Shaping a minibinder against a JAB domain-containing protein

The starting design was an 88-residue minibinder that lay against its target, a JAB domain-containing protein from Bacteroidota, mainly through its second helix, with strands and loops alongside. All structures were computed, and each effect came from comparing predicted interfaces, with nothing measured.

Target sequence: MVEVELSKKRIVLSDRLLEILERYKQIGKKDNEAGGILLGQVSEDGIFILKASAPCSADQASRTGFVRSKKKAQYIIDYEHVSSGGQTIYLGEWHTHSEPYPCPSQVDLRMITDQYDKNRLNENFVILLIKGTKGIYIGLKSNGKIKGMLINE

Starting design: MSENERKRKVEIKIYNNGRLWVLVAEVTIKDLRKLEEIAARMEKAKDSDLEKYSTLAYMAETILLDAGGVVVKSEKTDEPNGVELKVL

A model of the two together, with the target as the first chain:
């Protein structure tokens, strides 16, 4: 697992999450972006990003963009909520970039702001995770601002 | 111990969106029955409801991984969506 601190919050990336990200990383410029949602748990000890959904044919994927299916995301969120007794919740969005050390685009920032506005009633934050070929960008949108960092792999 | 708590070794092959995942796990009989139902529902959805198909794939993977299963193959494929569940 990997753990970091961002905005004074402990954030843990599980081995299961890291394995999924590695399977879908965008090695070639001709490969489409992959992506999905992040699921996990929040406690006094931190934010635990435990799982990620995989892309499907209903997602809108291109070499430079990814828009995940809203319907699939909601099905998975509902399944995790019921099966975990409410412990596993939606935490945010992930997608891939072909660059080694990614940073969010303006499109990515707008997308995560829209998700933050839609999900304020749950946890008052949303995570943006971008998997590059050699590192991971992780951003936390909270209190109207986004703070991010790069994790080298 | 109850019949539902006995374990069987299973392998599932999941073809989804141009990728093949093969997972192997020892699962309870209760979970095996769930996996059989999920696989049947995946077959019905694979061409007509891709969001439902992908959600069912996520559920099957979660059952296997939560049982301590492992992904033994992950690769790109030209094969269409589909699922194969096998008791080993």
């Amino acid at each position: 697992m990997v753990e970091v601190e961002l905005s004074k919050k402990r954030i843990v990336l599980s081995d299961r999450l890291l394995e999924i990200l590695e399977r879908y990383k965008q090695i070639g410029k001709k490969d489409n972006e992959a992506g999905g949602i992040l699921l996990g748990q929040v406690s006094e000890d931190g934010i635990f990003i435990l799982k990620a959904s995989a892309p499907c044919s209903a997602d809108q994927a291109s070499r430079t963009g990814f828009v995940r299916s809203k319907k699939k995301a909601q099905y998975i969120i509902d399944y995790e909520h019921v099966s975990s007794g409410g412990q596993t919740i939606y935490l945010g969005e992930w997608h891939t970039h072909s660059e080694p050390y990614p940073c969010p685009s303006q499109v990515d920032l707008r997308m995560i702001t829209d998700q933050y506005d839609k999900n304020r009633l749950n946890e008052n934050f949303v995570i943006l995770l971008i998997k590059g070929t050699k590192g991971i960008y992780i951003g936390l949108k909270s209190n109207g601002k986004i703070k991010g960092m790069l994790i080298n792999e | 111990m109850s019949e539902n708590e006995r374990k069987r070794k299973v392998e599932i092959k999941i073809y989804n969106n141009g990728r093949l995942w093969v997972l192997v796990a020892e699962v309870t009989i209760k979970d095996l029955r769930k996996l059989e139902e999920i696989a049947a529902r995946m077959e019905k959805a694979k061409d007509s409801d891709l969001e439902k198909y992908s959600t069912l794939a996520y559920m099957a993977e979660t059952i296997l991984l939560d049982a301590g299963g492992v992904v033994v193959k992950s690769e790109k494929t030209d094969e269409p969506n589909g699922v194969e569940l096998k008791v080993l």

Along that helix, the binder's E51, S54, T55, Y58, M59 and T62 faced the target helix bearing K72, Y75, I76, Y79 and E80, and a neighbouring target loop around C56. The binder's strands reached target R23 and Y24, while binder D49, D66 and K76 formed salt bridges with target K71, R16 and D31, respectively. This design was the first baseline.

The first variant changed Y to D at position 58, in the second helix, and ranked far lower. The tyrosine had rested against target S53, I76, Y79 and E80 and hydrogen-bonded to E80. With aspartate, the binder could not be placed reliably. A short acid probably both left the hydrophobic surface uncovered and repelled the target glutamate.

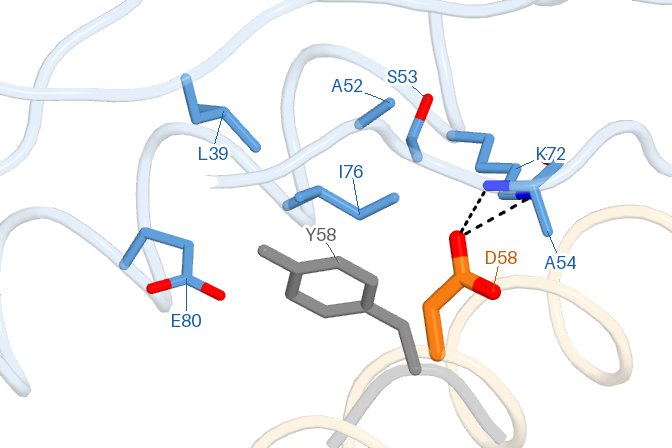
Y to D at binder position 58, with the old side chain gray, the new one orange, and target residues including S53, I76 and E80 blue. Throughout, dashed lines are the polar contacts of just the one model drawn; the text counts only contacts that most of the models share.

The next variant combined T to A at position 62, in the second helix, with S to I at position 74, in the third strand. The predicted effect was strongly negative. Threonine had leaned on target Y79, whereas alanine only grazed target Y79 and R16. Isoleucine kept the serine's contact with target R23, but binder W21 and V71 lost theirs, and binder E61 gained a salt bridge to it. Either edit could have been responsible.

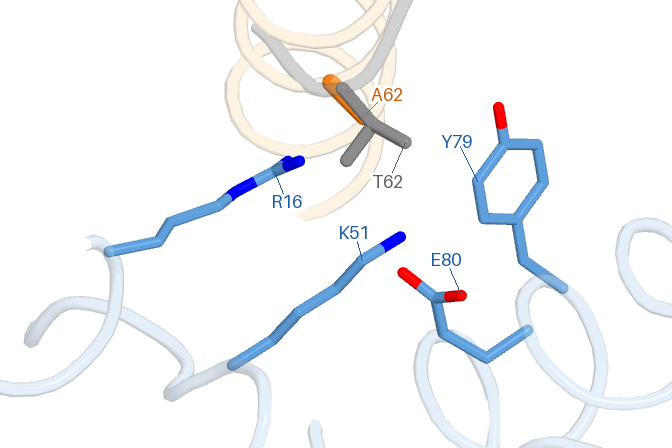
T to A at binder position 62, with target R16, K51, Y79 and E80.

Changing K to L at position 52, early in the second helix, ranked higher and gave a new baseline. Both side chains only brushed target Y75, while farther along the helix binder E61 gained a salt bridge with target R23. An uncharged residue may suit the edge of an aromatic ring better than lysine does, though the local contacts did not explain the gain.

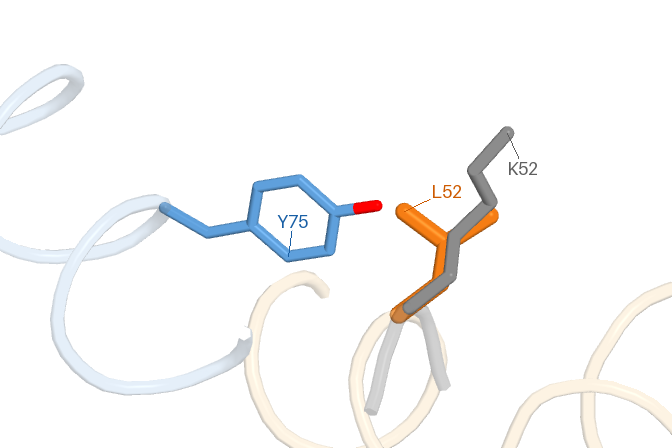
K to L at binder position 52, beside target Y75.

An edit of E to D at position 61, in the same helix, was predicted to be very harmful. The salt bridge to target R23 survived. However, binder N17 lost its hydrogen bond to target S57 while gaining contact with target P55, binder D49 lost its bridge to target K71, and binder T62 left target Y79. Aspartate is one carbon shorter, so keeping the bridge may have pulled the binder out of position.

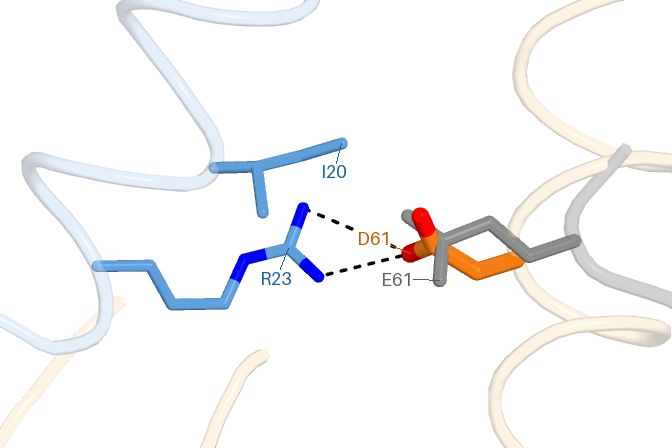
E to D at binder position 61, with target I20 and R23.

Two helix edits came together next, T to Y at position 55 and Y to N at position 58, and the variant ranked far below the baseline. Binder T55 had touched target Y75 and I76, and binder Y58 had reached target L39, S53, I76, Y79 and E80. No dependable arrangement of the complex emerged afterwards. Crowding at position 55 and loss of the ring at position 58 were both plausible causes.

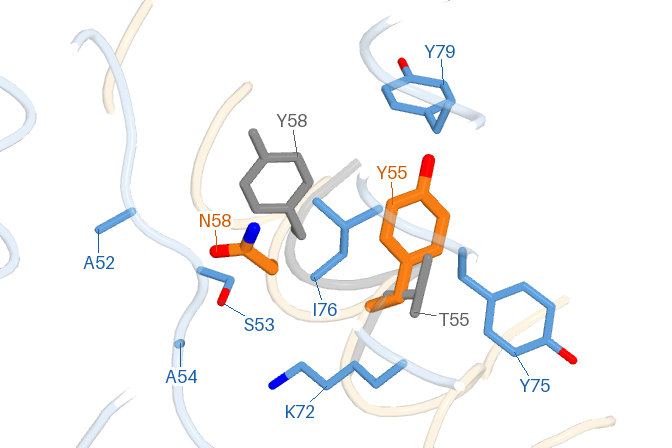
T to Y at binder position 55 and Y to N at position 58, with target residues including S53, Y75, I76 and Y79.

With Y to W at position 58, the binder was predicted to bind much more weakly. Tryptophan kept the tyrosine's partners, including the hydrogen bond to target E80, and added target K51 and A52, but binder T62 lost touch with target Y79. The larger ring may have wedged the helix away. Touching more residues did not amount to fitting better.

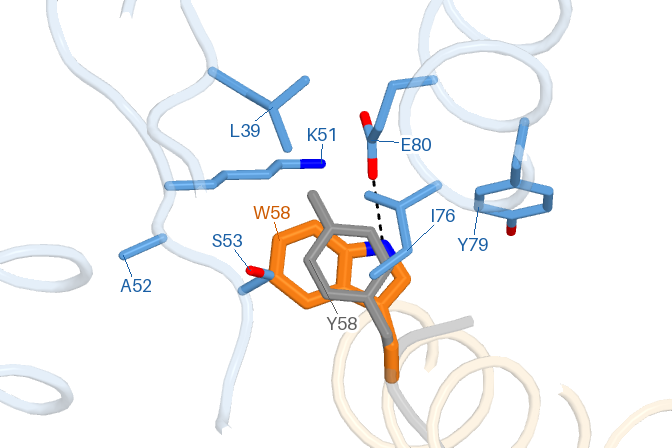
Y to W at binder position 58, among target residues including L39, K51, A52, I76 and E80.

Replacing N with I at position 16, in the first strand, had a large negative predicted effect. The asparagine had hydrogen-bonded to the backbone of target P55, which an isoleucine side chain cannot do, and the new residue found no lasting contact. Target S57 also lost its hydrogen bond with binder N17 and its contact with binder L50, and binder T62 parted from target Y79. The asparagine probably held this edge of the binder against the target loop.

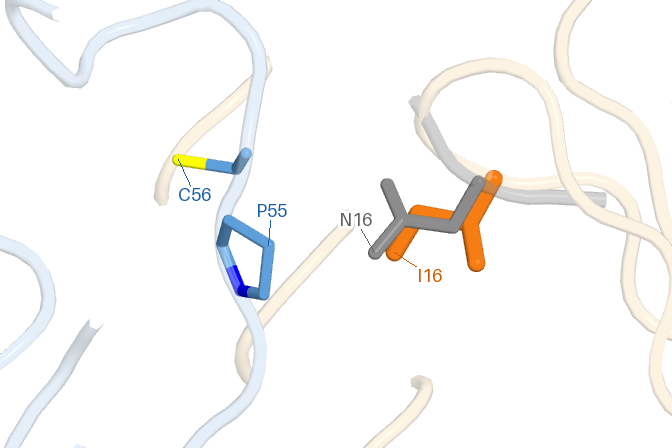
N to I at binder position 16, with target P55 and C56.

A variant pairing S to D at position 54, in the second helix, with K to P at position 76, in the third strand, ranked lower. Aspartate kept the serine's contact with target C56 and added target K72, while proline gave up the salt bridge to target D31. Proline also lacks the backbone hydrogen used in strand pairing, but its cost could not be separated from that of the aspartate.

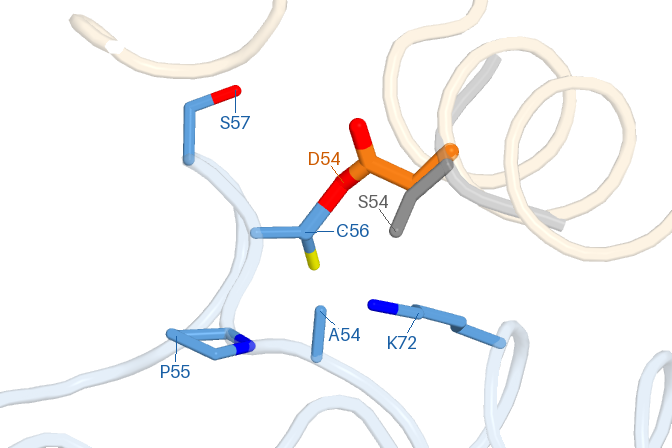
S to D at binder position 54, with target residues including C56, S57 and K72.

The edit of T to A at position 55 was predicted to be helpful, and it joined L52 in the baseline. Threonine had met target Y75 and I76, and alanine met only Y75. Binder S54 now reached target K72, although binder L50 drew away from target S57 and binder Y58 from target Y79. Alanine is smaller and favors helices more than threonine does, so it may have let the helix settle more comfortably.

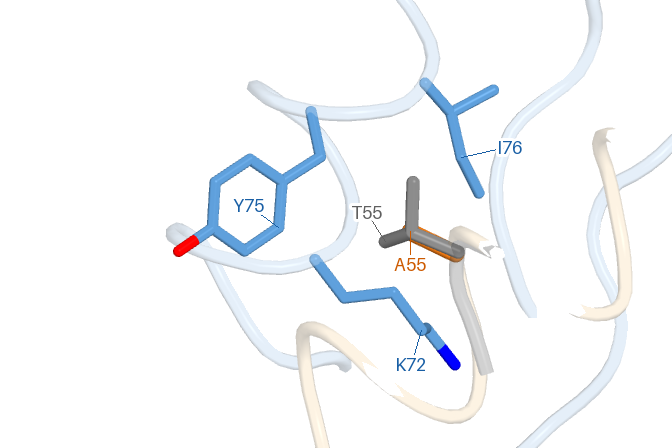
T to A at binder position 55, with target K72, Y75 and I76.

In the second strand, R to Q at position 19 was predicted to be harmless, and the baseline stayed as it was. Glutamine still lay against target R23 and Y24 but lacked the arginine's hydrogen bond to the R23 backbone. Neither that bond nor the positive charge appeared to matter much.

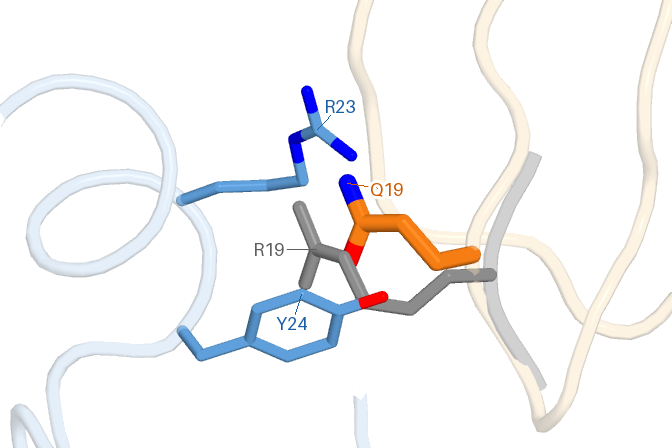
R to Q at binder position 19, with target R23 and Y24.

The variant with Y to V at position 58 ranked much lower. Where tyrosine had spanned target L39, S53, I76 and E80, valine only skimmed target A54 and I76 and offered no hydrogen bond to E80. Hydrophobic character alone seemed insufficient without the reach and polar tip of tyrosine.

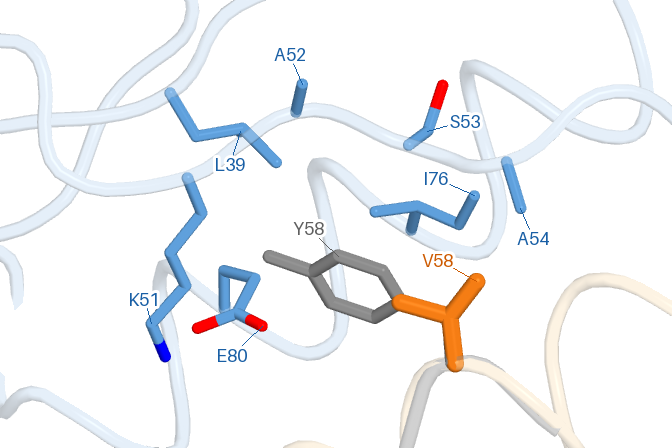
Y to V at binder position 58, with target residues including L39, A54, I76 and E80.

For S to E at position 54, the predicted effect was strongly negative. Both residues contacted target C56 and K72, so the contacts offered no explanation. An acid near a lysine might look attractive, but there may have been too little room for a long, charged side chain between the binder helix and the target loop.

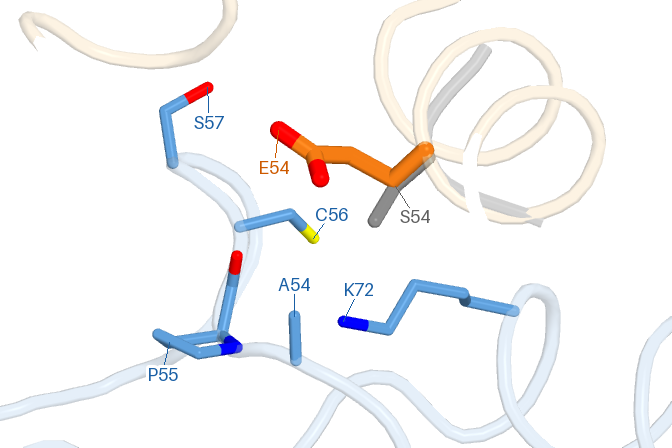
S to E at binder position 54, with target residues including P55, C56 and K72.

Changing R to Y at position 19 left the ranking about level, and arginine was retained. Tyrosine stayed against target Y24 but lost both the contact and the backbone hydrogen bond with target R23. Together with the glutamine result, this suggested a tolerant position.

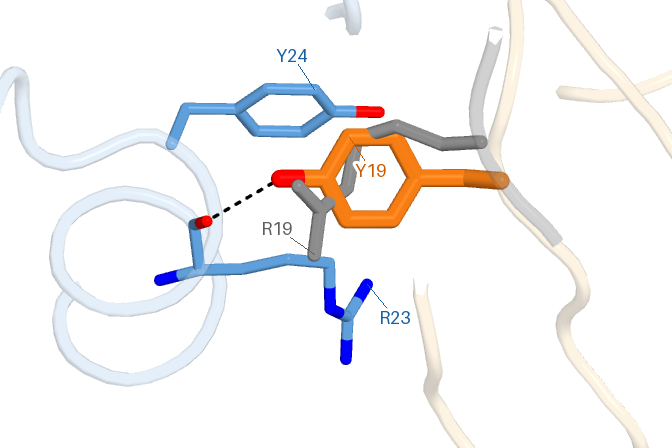
R to Y at binder position 19, with target R23 and Y24.

Another variant joined D to E at position 49, in the loop before the second helix, with M to W at position 59, within it, and was predicted to bind more weakly. Glutamate did not keep the aspartate's salt bridge to target K71, despite having the same charge. Tryptophan lay on target Y79 as methionine had, and binder E51 gained contact with target Y75. The lost bridge or the added bulk could have accounted for the drop.

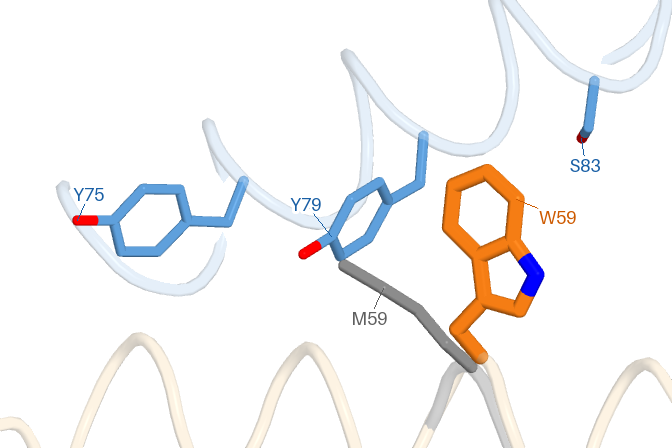
M to W at binder position 59, with target Y75, Y79 and S83.

The edit of L to Y at position 52 had a neutral predicted effect and was not carried forward. In this baseline the leucine rested on target Y75, and tyrosine did the same. An aliphatic and an aromatic side chain apparently covered that ring about equally well.

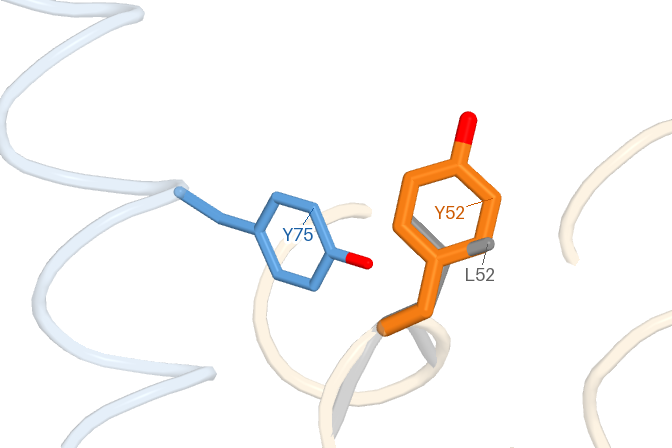
L to Y at binder position 52, beside target Y75.

Combining W to D at position 21, in the second strand, with S to G at position 54 ranked higher, and both edits were kept. Aspartate preserved the tryptophan's contact with target R23 and added a salt bridge to it. Glycine made only faint contact with target C56 and K72, which serine had pressed against. Meanwhile binder N17 and L50 settled against target S57, and binder S74 against target R23. Charge pairing and a closer approach to the loop were both reasonable explanations, but neither edit was tested alone.

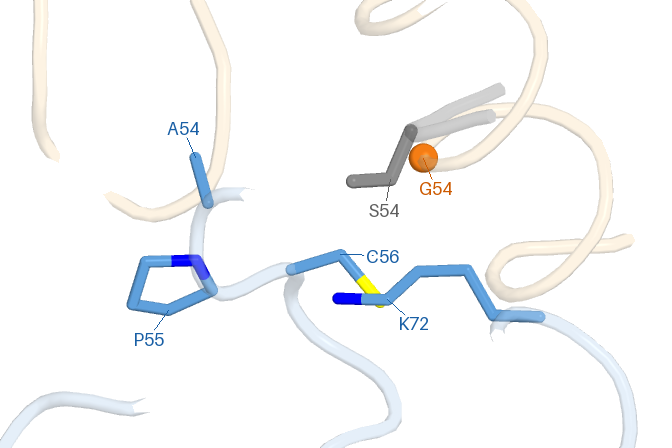
S to G at binder position 54, with target A54, P55, C56 and K72.

That variant was the best overall and ranked far higher than the start. It carried W to D at position 21, K to L at position 52, S to G at position 54 and T to A at position 55, and its interface was predicted with confidence.

Final design: MSENERKRKVEIKIYNNGRLDVLVAEVTIKDLRKLEEIAARMEKAKDSDLELYGALAYMAETILLDAGGVVVKSEKTDEPNGVELKVL

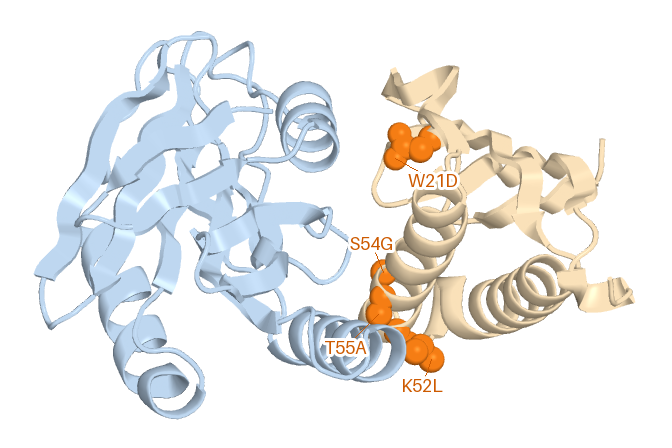
The whole final complex, with the target pale blue, the binder pale orange, and side chains that differ from the start as orange spheres.

Against this target, the predictions favored a binder helix anchored by tyrosine at position 58, lying against target L39, S53 and I76 and hydrogen-bonding to target E80. They also favored asparagine at binder position 16 for the backbone of target P55, and glutamate at binder position 61 for target R23. Facing target Y75, leucine or tyrosine suited binder position 52, and alanine suited position 55. Aspartate at binder position 21 and glycine at position 54 were favored as a pair, while position 19 accepted varied side chains.

The predictions argued against smaller or larger replacements for binder Y58, a shorter acid at position 61, a hydrophobic isoleucine at position 16 and a long acid at position 54. Variants that broke the salt bridges of binder D49 or K76, or trimmed T62, also ranked lower, but each carried a second edit, so those warnings were less certain.